Designing a small helical binder for an ESAT-6-like protein

The target is an ESAT-6-like protein from a Terriglobia bacterium, and the sequence used here may be just one domain of it.

Target sequence: MTSQERFERIEANLQAVTETLGVLASSQVSWREDMKRAMDRLIEAQVLNQQSSARLNESVSKYVDAAEARTKRLEENLDALIRAITAEHSNGKGKR

The site is a long and almost entirely helical surface, where nonpolar side chains lie among polar and charged ones. The binder is a 63-residue miniprotein with two helices.

Starting binder: MVAFAAPIIRAIRKNMEGASPEQRRVTQEVIELLERMDRRWRRDVRRARRIFFRKTGLKPFRR

All structures and outcomes here are computed, not measured, so real binding may differ. Each variant carries one mutation in the binder and is compared with the best design so far. At the outset, the model cannot place the binder on the target with any certainty.

1. What does T56V, in the binder's second helix, do? Predicted binding is about the same. Valine keeps the branched shape of threonine but replaces its hydroxyl with a methyl group. The binder has no reliable placement with either residue, so there are no contacts to compare, and the starting design stays.

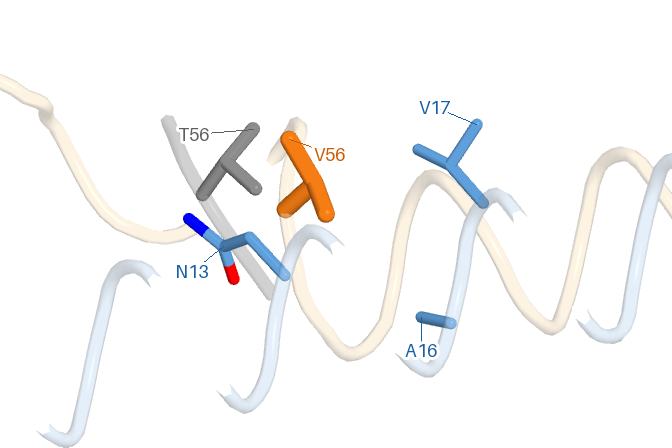
T56V near target Asn13, Ala16 and Val17, with the old side chain in gray, the new one in orange and the target's residues in blue. The close-ups each come from a single predicted structure, whose polar contacts are dashed; only those that persist from model to model count as bonds in the text.

2. How does the binder respond to W41P, in the middle of the second helix? The mutation is predicted to diminish binding and is dropped. Neither version settles on the target, so contacts cannot explain the result. Proline removes a large aromatic side chain and lacks the backbone NH that a helix needs for hydrogen bonding, and either change could matter.

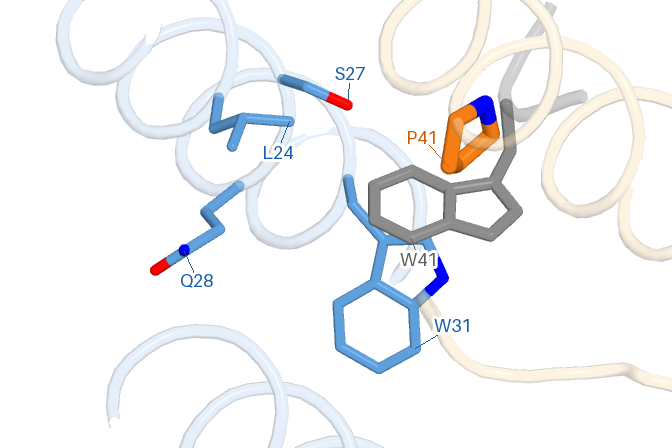
W41P with target Leu24, Ser27, Gln28 and Trp31.

3. What comes of F52V, later in the same helix? It is computed to be roughly neutral, and Phe52 stays. An aromatic ring gives way to a smaller nonpolar group, but the binder's position remains uncertain. A tie under these conditions says little about what the residue could contribute to a well-formed interface.

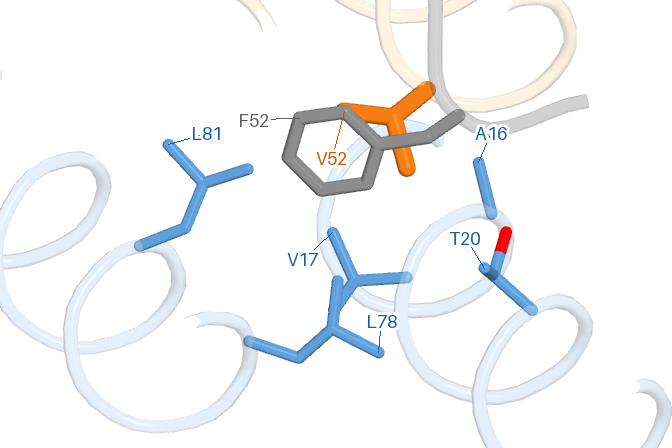
F52V with target Ala16, Val17, Thr20, Leu78 and Leu81.

4. What about I51L, one residue earlier? Predicted binding hardly moves. Leucine and isoleucine are equally large and differ in where they branch. Again neither binder is placed firmly enough to reveal contacts, and the starting design is retained.

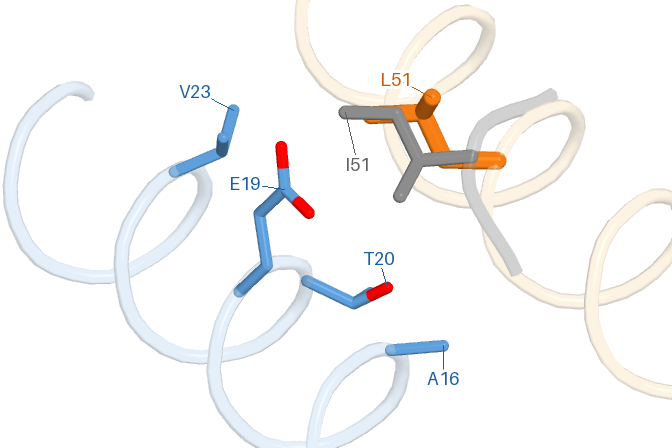
I51L with target Ala16, Glu19, Thr20 and Val23.

5. What is the effect of M1K, in the loop at the binder's N-terminus? It is predicted to boost binding, and this variant becomes the best design so far. The binder now takes up a defined position on the target. Yet Lys1 has no lasting contact with the target, so its own interactions do not explain the gain. A charged residue may suit an exposed chain end better than methionine, but that is only a guess.

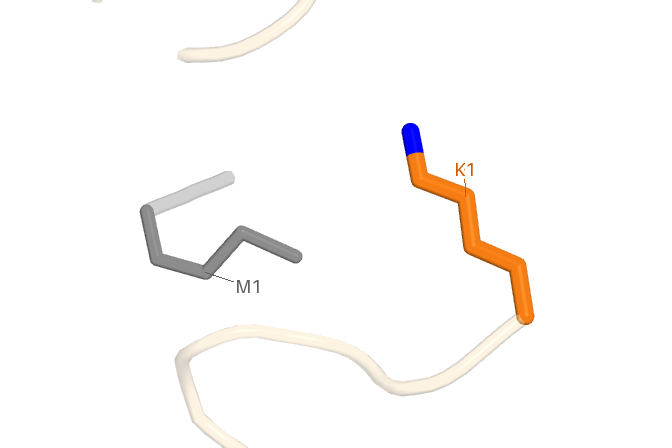
M1K, with the earlier binder superimposed on the variant's pose and no target residue near enough to draw.

6. How does R63L, in the loop at the other end of the binder, fare? The computed effect is negligible, so Arg63 stays. Arginine rests against target Leu74, and leucine does the same. The carbon portion of either side chain can probably supply this contact, with little need for the positive charge.

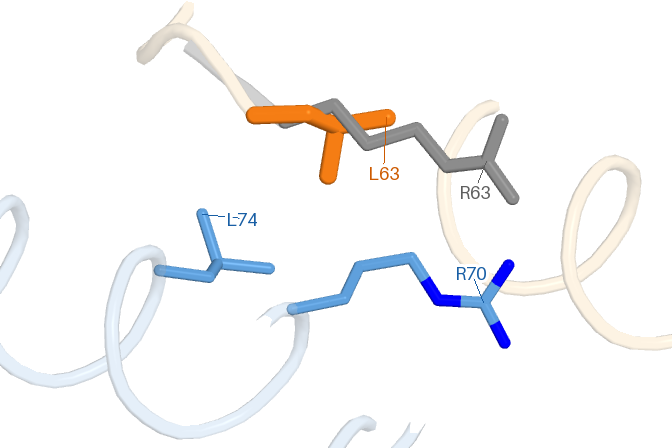
R63L with target Arg70 and Leu74.

7. What happens with W41D in the second helix? Predicted binding is much weaker, and the mutation is discarded. In the best design so far, Trp41 lies against target Ser27, Arg70 and Leu74. With aspartate, the whole binder loses its reliable placement. A short, charged side chain presumably cannot replace the broad surface of the tryptophan ring, even with an arginine nearby as a possible partner.

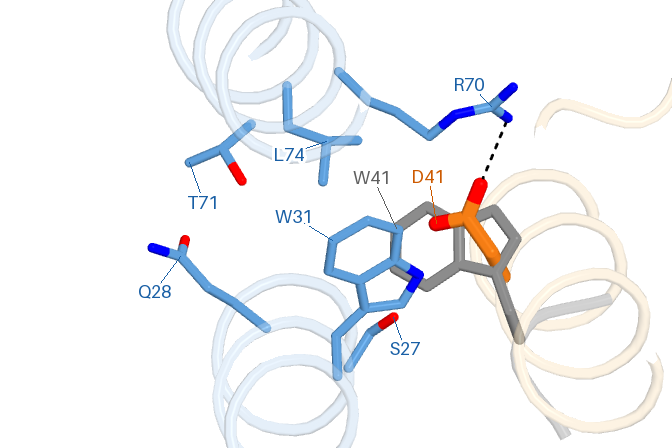
W41D with target Ser27, Gln28, Trp31, Arg70, Thr71 and Leu74.

8. What does V26I, early in the second helix, bring? It is computed to be strongly favorable and is carried forward alongside M1K. Val26 sits against target Arg41 and Ala45, and isoleucine keeps both while also reaching Glu44. Arginine and glutamate have charged tips, but their carbon stems offer a surface for nonpolar packing. Isoleucine's extra carbon probably fills the space beside them more completely.

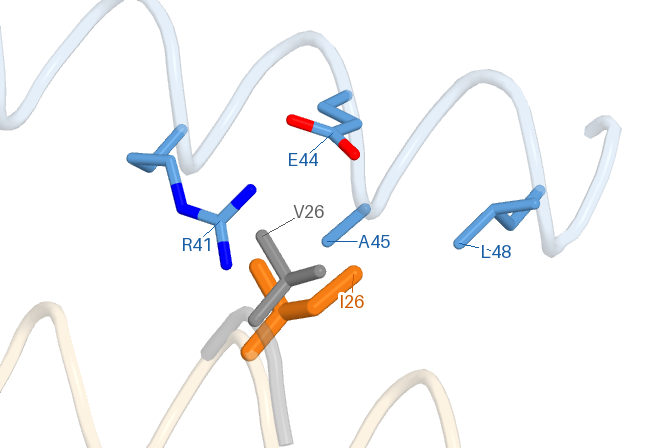
V26I with target Arg41, Glu44, Ala45 and Leu48.

9. What follows from W41A at the same helix's midpoint? This mutation is predicted to diminish binding sharply, so Trp41 remains. The tryptophan now nestles against target Arg70, Thr71 and Leu74, whereas the alanine variant finds no dependable position. Alanine is uncharged and comfortable in a helix, so charge or helix disruption alone cannot account for the losses at this position. What proline, aspartate and alanine all lack is the large ring, which suggests that it anchors the binder.

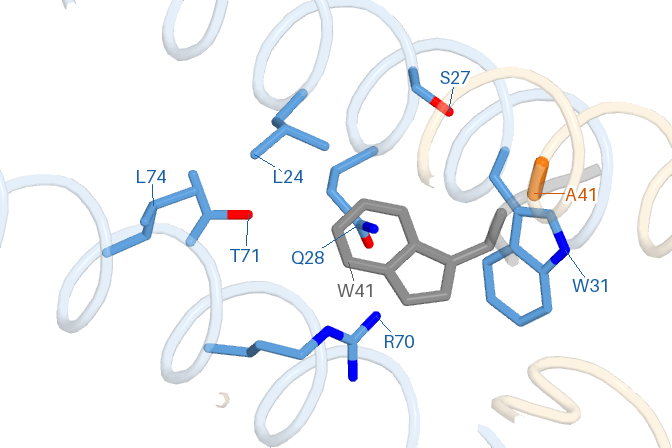
W41A with nearby target residues including Trp31, Arg70, Thr71 and Leu74.

10. How does L58D, in the binder's C-terminal loop, turn out? Predicted binding is far weaker, and Leu58 is kept. The leucine only grazes target Asn13 and Ile85, and aspartate holds no steady contact. The larger changes lie elsewhere: binder Phe61 loses target Leu74 and Leu78, and binder Ile51 loses target Glu19, although binder Trp41 picks up target Leu24. Leu58 may therefore help shape the loop so that Phe61 meets the target, a role that a charged residue would fill poorly.

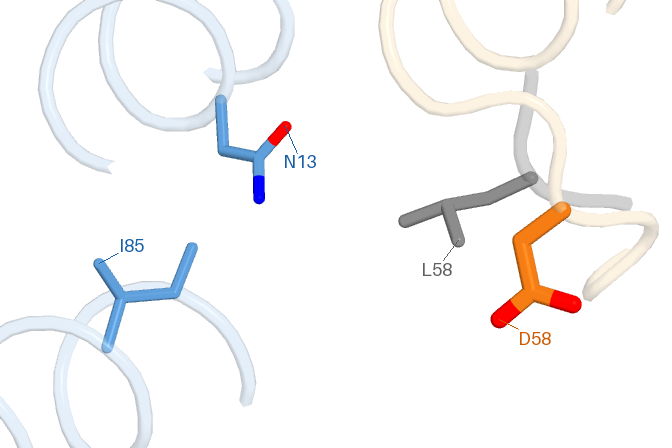
L58D with target Asn13 and Ile85.

11. What is the result of Q23A, near the start of the second helix? Predicted binding is stronger, and the mutation joins M1K and V26I in the best design so far. Gln23 lies against target Asn49, while alanine just brushes Ala45 and Leu48. The gain thus comes with lighter contact at this position. Alanine may stabilize the helix or let the surfaces fit together without a bulky polar group between them, though the contacts establish neither explanation.

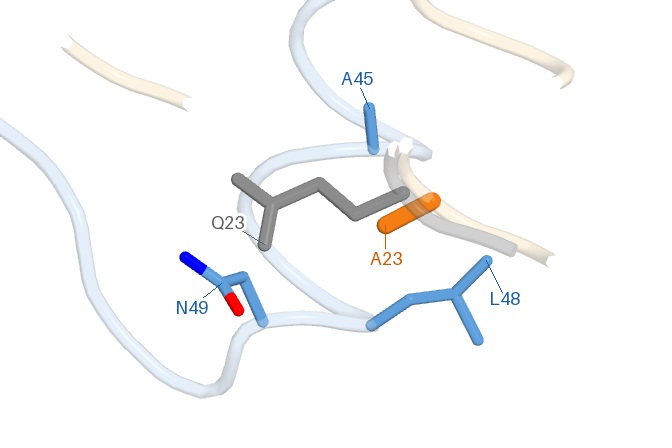
Q23A with target Ala45, Leu48 and Asn49.

12. What does F4A do in the N-terminal loop? It is computed to be unfavorable and is not kept. The ring of Phe4 spreads over target Tyr63, Ala66, Ala67 and Arg70, while alanine retains only a faint touch on Tyr63. The small target alanines leave room for a flat, nonpolar side chain, and a methyl group probably leaves too much of that surface uncovered.

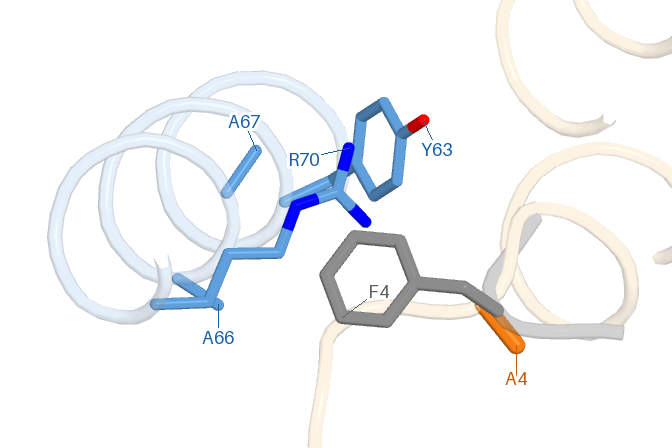
F4A with target Tyr63, Ala66, Ala67 and Arg70.

13. And I8A, in the binder's first helix? The mutation is predicted to diminish binding, so Ile8 stays. Isoleucine fits against target Ser59, Val60 and Tyr63, but alanine reaches only Tyr63. New contacts appear between binder Ile12 and target Leu56, and between binder Leu34 and target Tyr63. They apparently do not make up for the nonpolar bulk lost at position 8.

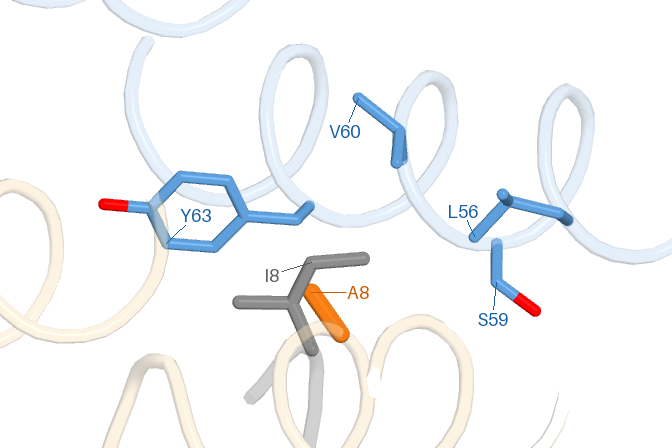
I8A with target Leu56, Ser59, Val60 and Tyr63.

14. How does E22L, at the beginning of the second helix, compare? Predicted binding is essentially unchanged, and Glu22 is retained. Both side chains lean on target Leu48. Leucine might seem the more natural partner, but the carbon stem of glutamate appears to serve about as well.

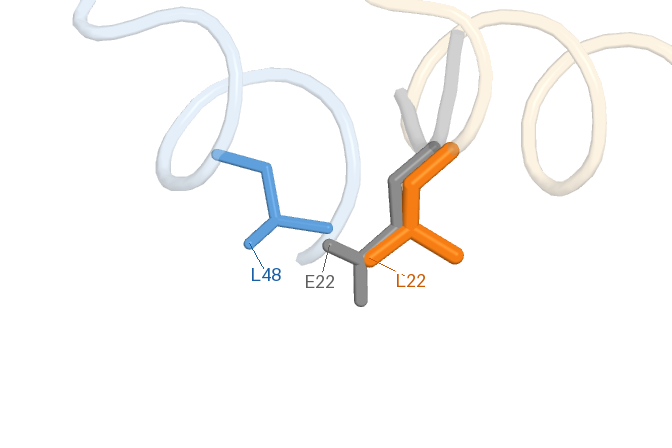
E22L with target Leu48.

15. What comes of D38Q, midway along the second helix? Predicted binding is weaker, so Asp38 stays. Aspartate makes only glancing contact with target Arg70, and glutamine lightly meets both Arg70 and Tyr63. Such slight contacts do not settle the cause. Removing a negative charge near the arginine may cost some attraction, although no salt bridge is seen there.

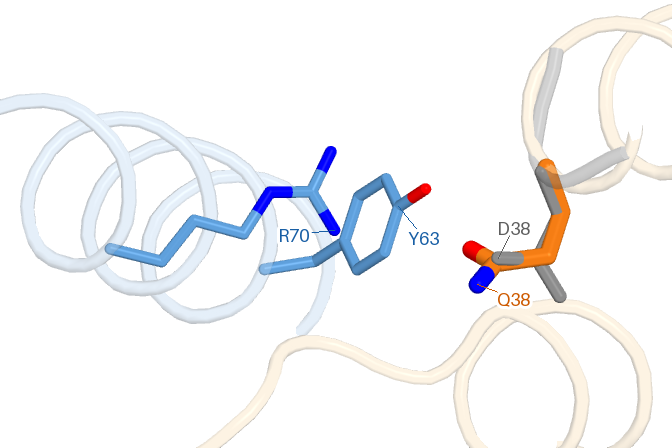
D38Q with target Tyr63 and Arg70.

16. What is the effect of F4Y in the N-terminal loop? It is computed to be unfavorable, and Phe4 is kept. Tyrosine still meets target Arg70 but gives up phenylalanine's contacts with Tyr63, Ala66 and Ala67. Elsewhere, binder Ala5 loses target Tyr63, binder Ala48 loses target Val23, and binder Trp41 trades target Arg70 for Leu24. The added hydroxyl may keep the ring from seating in the same way. Together with F4A, this suggests that the patch needs a ring but tolerates a polar tip poorly.

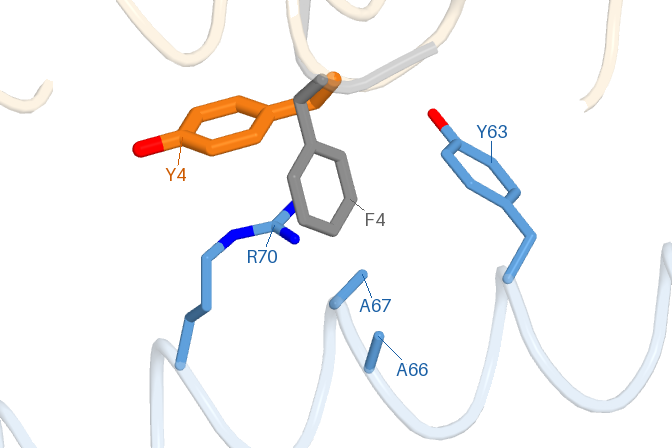
F4Y with target Tyr63, Ala66, Ala67 and Arg70.

17. What happens with R62N in the C-terminal loop? The computed effect is about neutral, leaving Arg62 in place. Arginine skims target Leu74 and Asn77, and the shorter asparagine skims only Asn77. This residue seems to sit at the margin of the interface, where its length and charge matter little.

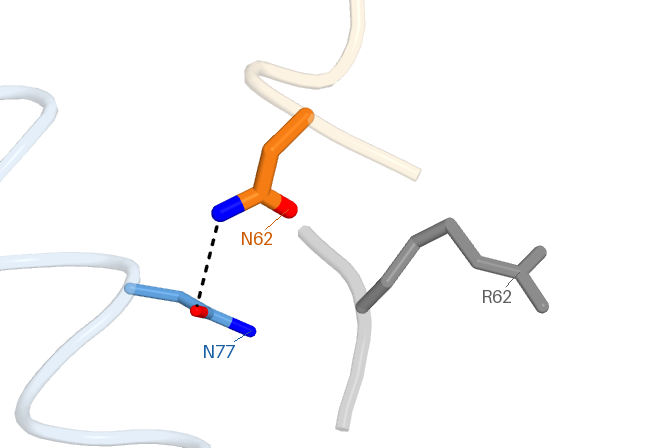
R62N beside target Asn77, with the earlier binder superimposed on the variant's pose.

18. How does R40Q, in the second helix, fare? Predicted binding stays about level, and the mutation is not adopted. Arg40 forms a hydrogen bond with target Ser30, whereas glutamine has no persistent target contact, and binder Leu33 also loses touch with target Asp34. The hydrogen bond may be worth little because water can satisfy the same groups.

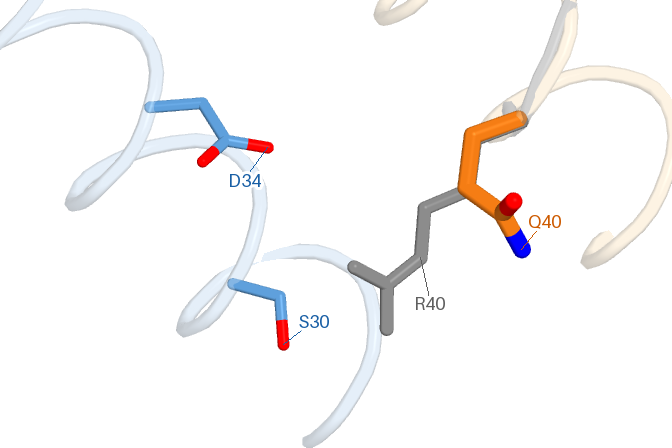
R40Q with target Ser30 and Asp34.

The best design overall is the variant from trial 11, which carries M1K, Q23A and V26I. Its predicted binding is far stronger than that of the starting design, and the model is confident about its interface.

Final binder: KVAFAAPIIRAIRKNMEGASPEARRITQEVIELLERMDRRWRRDVRRARRIFFRKTGLKPFRR

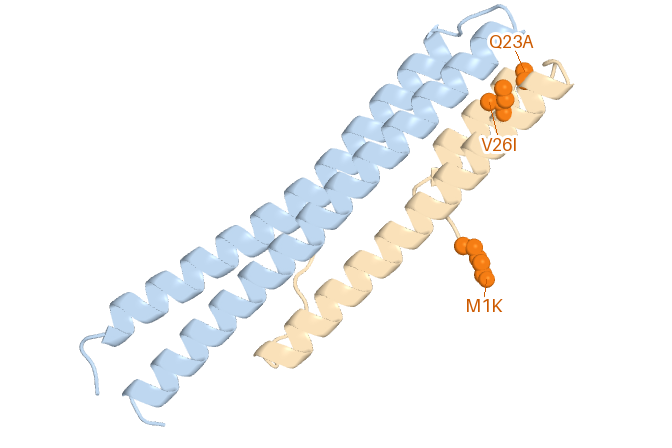
The whole final complex, with the target in pale blue, the binder in pale orange and the side chains that differ from the start as orange spheres.

For this target, the predictions favor well-fitted nonpolar side chains spread along its helices. The clearest need is a large ring at binder position 41, where tryptophan meets target Arg70, Thr71 and Leu74. Phenylalanine is favored at position 4, over target Tyr63, Ala66, Ala67 and Arg70, and a bulky aliphatic residue at position 8, against Ser59, Val60 and Tyr63. Isoleucine is preferred to valine at position 26, beside target Arg41 and Ala45. The predictions also favor alanine at 23, lysine at 1, aspartate at 38 and leucine at 58, for reasons that are less direct.

Other parts of the modelled interface have not been tested by mutation in a firmly placed binder. Binder Phe52 covers target Val17 and Leu81, binder Phe61 covers Thr20, Leu74 and Leu78, and binder Met37 meets Trp31, Asp34 and Met35. Binder Glu29 and Lys55 form salt bridges with target Arg41 and Glu19, respectively.

Binder positions 22, 40, 62 and 63 tolerate the substitutions tried, with no clear predicted gain. The predictions argue against shrinking the side chains at 4, 8 and 41, adding a hydroxyl to the ring at 4, putting aspartate at 41 or 58, and exchanging the aspartate at 38 for glutamine.